Researcher: The target is the PTS IIA-like nitrogen regulatory protein PtsN from Alphaproteobacteria.

Target sequence: MGDLAGLLTPDRVRIGVDARSKRQVLQRLADDFAGDLGLPAADLLRALLEREKLGTTGIGEGLAIPHAKLAEIDRVAGFFMRLDEPVDFDALDERAVDLVFCLLAPADLGAEHLKALARVARTFRDADLCARLRAAPTPAAVFDLLVPPAASSAA

Starting binder: EEEEEEMTEEEEEQLIEIILEILFMLFGSKDFEKILAKKMKAIHPSPSLAVKFFKQFKGDPDDEMVEVAKEAAKEFVKRKREAEEQ

Modeller: Every structure and binding outcome here is a computational prediction, not a measurement.

Researcher: What does I18V/L20E/F27A do to the binder?

Modeller: It is predicted to strengthen binding and becomes the baseline. In the binder's first helix, V18 keeps isoleucine's contact with target L54 but loses R51, while E20 lies against target L114 as leucine did. Loop residue 27 still hydrogen-bonds to target R125 through its backbone, which needs no aromatic ring. Binder E17 loses its hydrogen bond to target H113, but binder G59 gains one to R122 and P61 meets K115. No single mutation can take the credit.

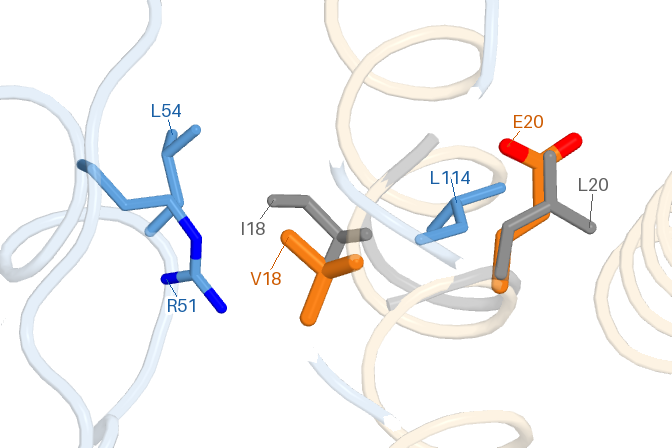
I18V and L20E near target R51, L54 and L114, with old side chains gray, new ones orange and target residues blue. Each close-up shows one of several predicted models, with close polar atoms joined by dashes; the text counts only contacts that most of the models share.

Researcher: How about E21D/F24V/M25E?

Modeller: Predicted binding weakens sharply, and no reliable bound arrangement emerges. All three sit in the first helix. Baseline E21 forms a salt bridge with target R51 and a hydrogen bond with H67, F24 covers target L114 and A118, and M25 nestles among target I59, I65, H67 and L117. Aspartate may fall short of its partners, and glutamate would bring charge into a greasy pocket.

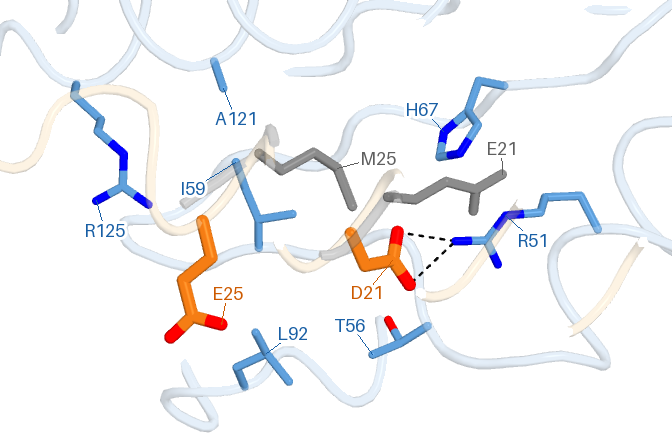
E21D and M25E with target R51, I59, H67 and R125.

Researcher: And G59Y/D63E?

Modeller: This mutant is predicted to weaken binding greatly. The loop glycine's backbone hydrogen bond to target R122 disappears, and tyrosine finds no lasting partner. E63, in the fourth helix, preserves aspartate's salt bridge with target K115, though binder P61 loses K115 and E21 loses L114. I suspect the loop needs glycine's flexibility, but the mutations aren't separated.

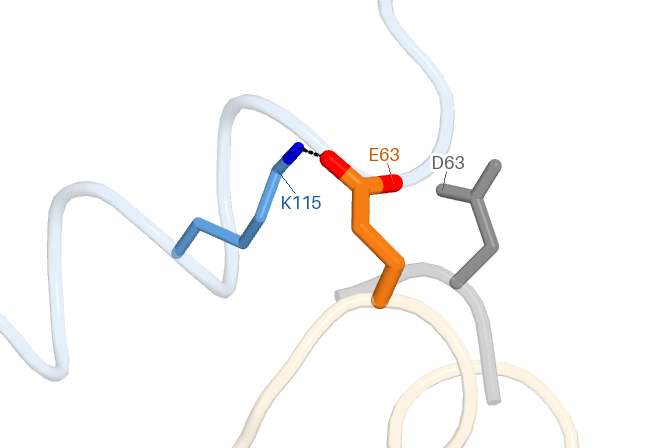
D63E beside target K115.

Researcher: What happens with V18Y/D62Y?

Modeller: Binding is predicted to weaken substantially, with no dependable placement on the target. Baseline V18 rests on target L54, while loop residue D62 only grazes target K115. Isoleucine and valine both fit at 18, so a bulky ring may crowd that spot, although D62Y could also contribute.

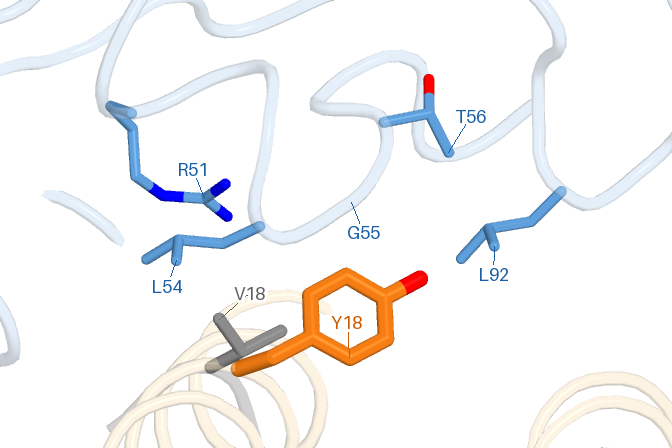
V18Y near target R51, L54 and G55.

Researcher: What about E21I/F24Y/K39Q?

Modeller: The prediction is much weaker binding, without a trustworthy complex. Isoleucine cannot reproduce E21's polar bonds to target R51 and H67. Tyrosine adds a hydroxyl where F24 meets the nonpolar target residues L114 and A118, and glutamine replaces a second-helix lysine lying against target L92. Losing E21's bonds is a plausible cause.

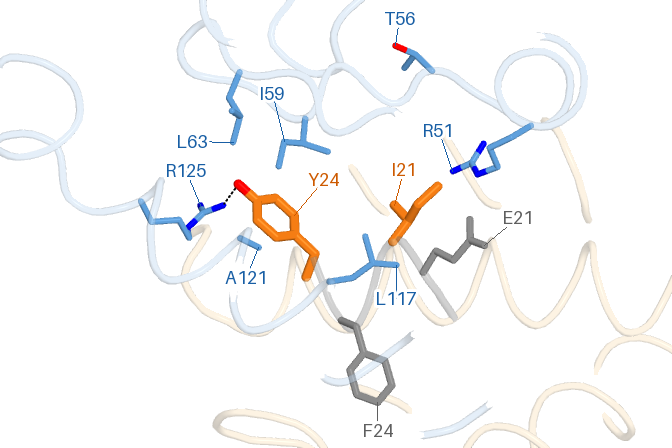
F24Y and E21I with target R51, I59 and L117.

Researcher: How does M25V/A27Q fare?

Modeller: It is predicted to weaken binding severely, leaving the binder's position uncertain. Short, branched valine probably cannot follow methionine into the pocket around target I59, I65 and L117. Binder residue 27 bonds to target R125 through its backbone with either phenylalanine or alanine, so I suspect M25V more.

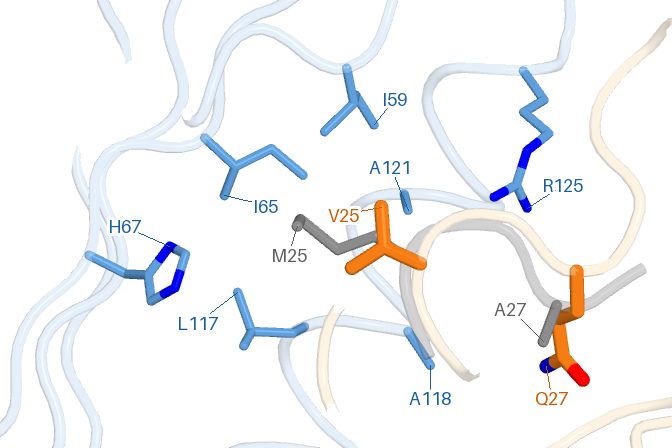
M25V and A27Q with target I59, I65, L117 and R125.

Researcher: What comes of E12R/F24V/K39R?

Modeller: Binding is predicted to strengthen, making this the baseline. R39 retains lysine's contact with target L92, adds G55 and hydrogen-bonds to the backbone of T56, a good use of arginine's long reach and multiple donors. V24 still covers target L114 and A118, so the ring is dispensable and F24V probably wasn't the earlier problem. First-helix position 12 makes no consistent contact either way. Binder M25, M65 and V66 also gain target A121, A118 and L114, respectively. R39 may explain the gain, but it isn't isolated.

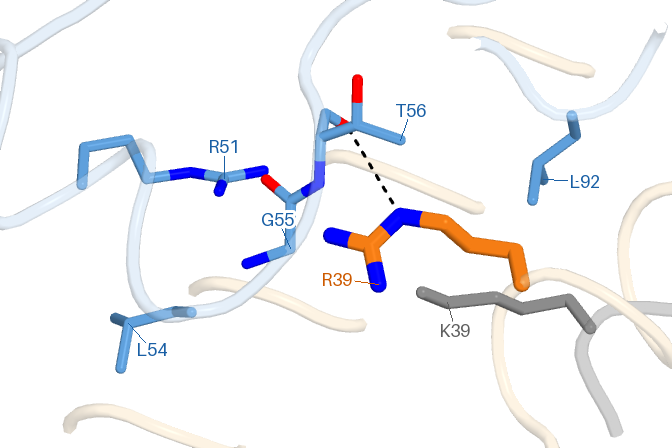
K39R near target G55, T56 and L92.

Researcher: And I35L/K74E?

Modeller: This pair is predicted to strengthen binding and is carried forward. In the second helix, L35 touches target D93 as well as L92, which isoleucine already reached. Binder R39 gains a hydrogen bond to target L54's backbone. Neither residue at 74, in the fourth helix, engages the target steadily. Leucine's different branching may seat the helix better, though K74E could act indirectly.

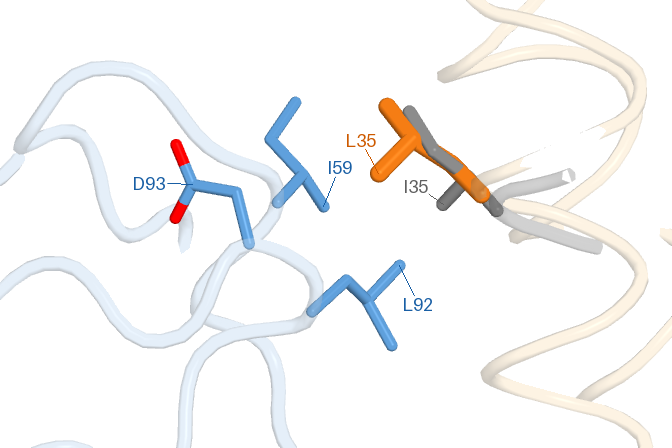
I35L beside target L92 and D93.

Researcher: What does E21D/M25E/K78R give?

Modeller: Far weaker predicted binding, with no convincing complex. Binder K78, in the fourth helix, has no regular target partner. That points toward shortening E21, which reaches target R51 and H67, and charging position 25, whose pocket now includes target A121.

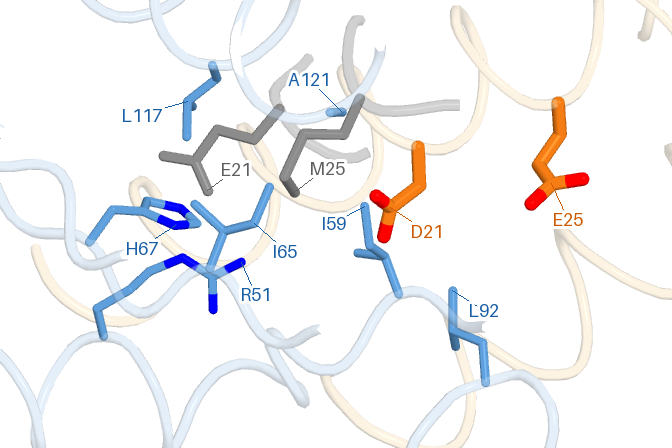
M25E and E21D laid onto the earlier design's pose, with target R51, I65, H67 and A121.

Researcher: How about M25E/I43L?

Modeller: Binding is predicted to weaken drastically, and the docking is unresolved. Binder E21 is intact here, and I43L is a conservative change in a loop without sustained target contact. The likely cost is burying a carboxylate among target I59, I65 and L117.

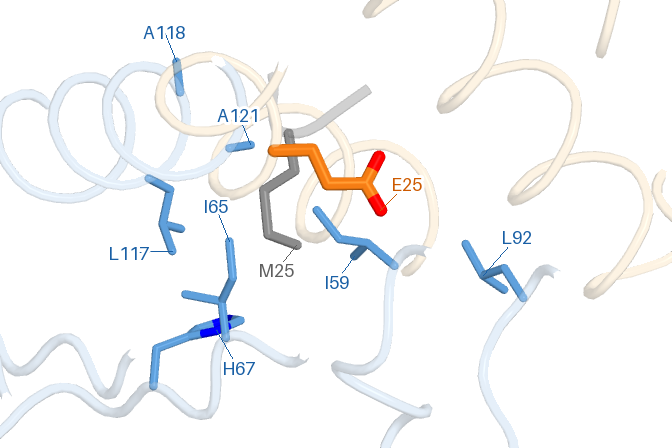
M25E laid onto the earlier design's pose, with target I59, I65 and L117.

Researcher: And E21D/M25E/E84A?

Modeller: This is also predicted to weaken binding heavily, with no settled binding mode. Binder E84, near the end of the fourth helix, has no stable target contact. Alanine there apparently cannot offset disturbing E21's polar bonds and M25's packing.

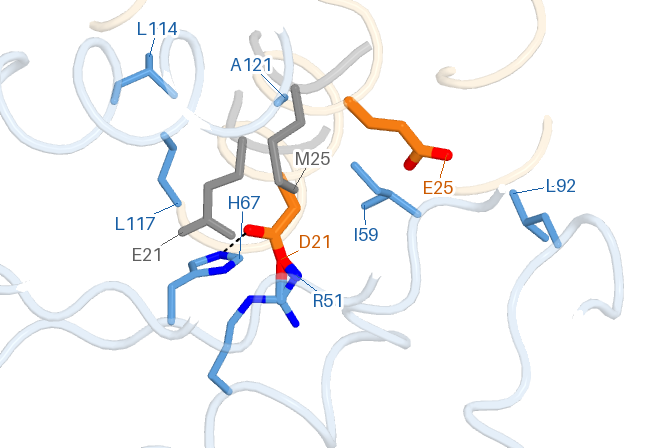
M25E and E21D with target R51, I59, H67 and L117.

Researcher: What about E17Q/E21D/A83Q?

Modeller: A large weakening is predicted, again without a credible complex, although binder M25 remains. In the baseline, first-helix E17 only brushes target K69, and fourth-helix A83 has no persistent contact. Aspartate at 21 keeps the charge but is one carbon shorter, suggesting that reach to target R51 and H67 matters. E17Q may contribute too.

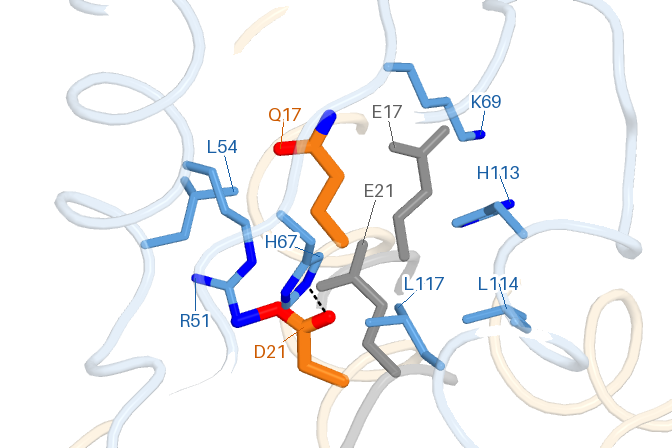
E21D and E17Q with target R51, H67 and K69.

Researcher: What is the effect of V24A/D60L/D63N?

Modeller: The mutant is predicted to weaken binding considerably. Alanine hardly reaches target L114 and A118, which valine covered. Loop residue L60 and fourth-helix N63 lack the charge for the aspartates' salt bridges to target R122 and K115. Binder D62 picks up R122 and R39 gains G55, but binder S29, G59 and P61 lose their contacts with target R125, R122 and K115, respectively. Lost packing and lost charge pairing could both matter.

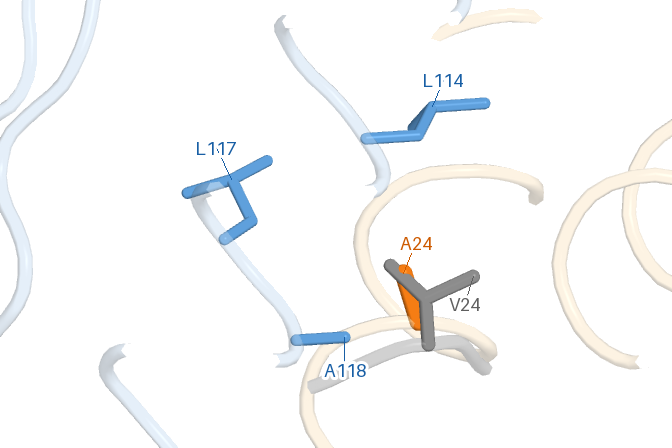
V24A near target L114, L117 and A118.

Researcher: And E21D/M25E on its own?

Modeller: Predicted binding weakens dramatically, and no clear placement is found. The pair is thus sufficient without a third mutation, presumably by compromising both the bonds to target R51 and H67 and the neighboring hydrophobic pocket.

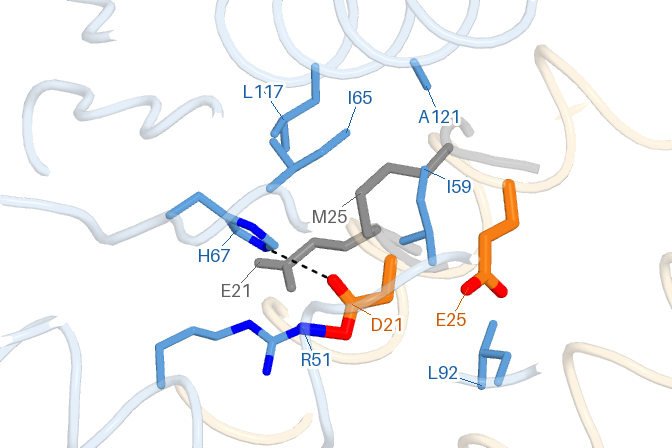
M25E and E21D with target R51, I59, I65 and H67.

Researcher: How does M25E/A42R do?

Modeller: It is predicted to weaken binding greatly, with no well-defined complex. Binder A42 is a loop residue with no steady partner on the target. Every mutant carrying M25E fares this way, consistent with the pocket around target I59, I65 and L117 disfavoring charge.

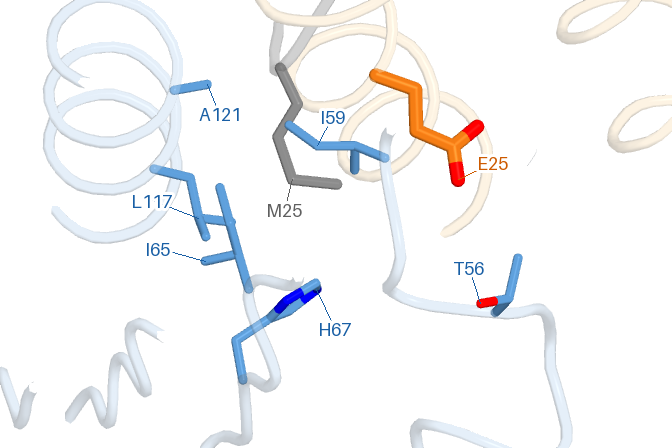
M25E with target I59, I65, L117 and A121.

Researcher: Which design is best overall?

Modeller: The one carrying E12R/I18V/L20E/F24V/F27A/I35L/K39R/K74E. It is predicted to bind far more strongly than the starting binder, with a confidently modelled interface.

Final binder: EEEEEEMTEEEREQLIEVIEEILVMLAGSKDFEKLLAKRMKAIHPSPSLAVKFFKQFKGDPDDEMVEVAKEAAEEFVKRKREAEEQ

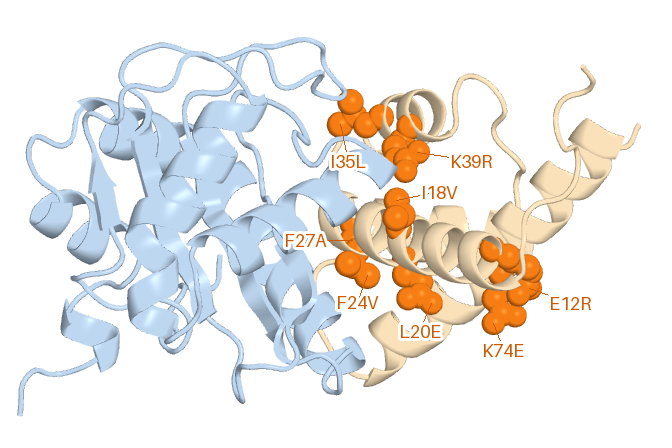
The final complex, with the target pale blue, the binder pale orange and side chains differing from the start as orange spheres.

Researcher: What does this target want from a binder?

Modeller: The predictions favor a first helix with glutamate at 21, long enough to reach target R51 and H67, and a long, nonpolar methionine at 25 against target I59, I65, L117 and A121. Valine suffices at binder 18 and 24, covering target L54 and the L114/A118 patch. In the second helix, they favor L35 and R39 around target L92, with arginine also bonding to the target's backbone. Binder G59 and D60 hold target R122, an acidic residue at 63 pairs with K115, and the backbone at 25 and 27 engages R125.

They disfavor shortening or neutralizing binder E21, charging or shortening M25, tyrosine at 18 or 59, and trimming 24 to alanine while removing the acids at 60 and 63. Since the mutations all come in combinations, these individual preferences remain inferences.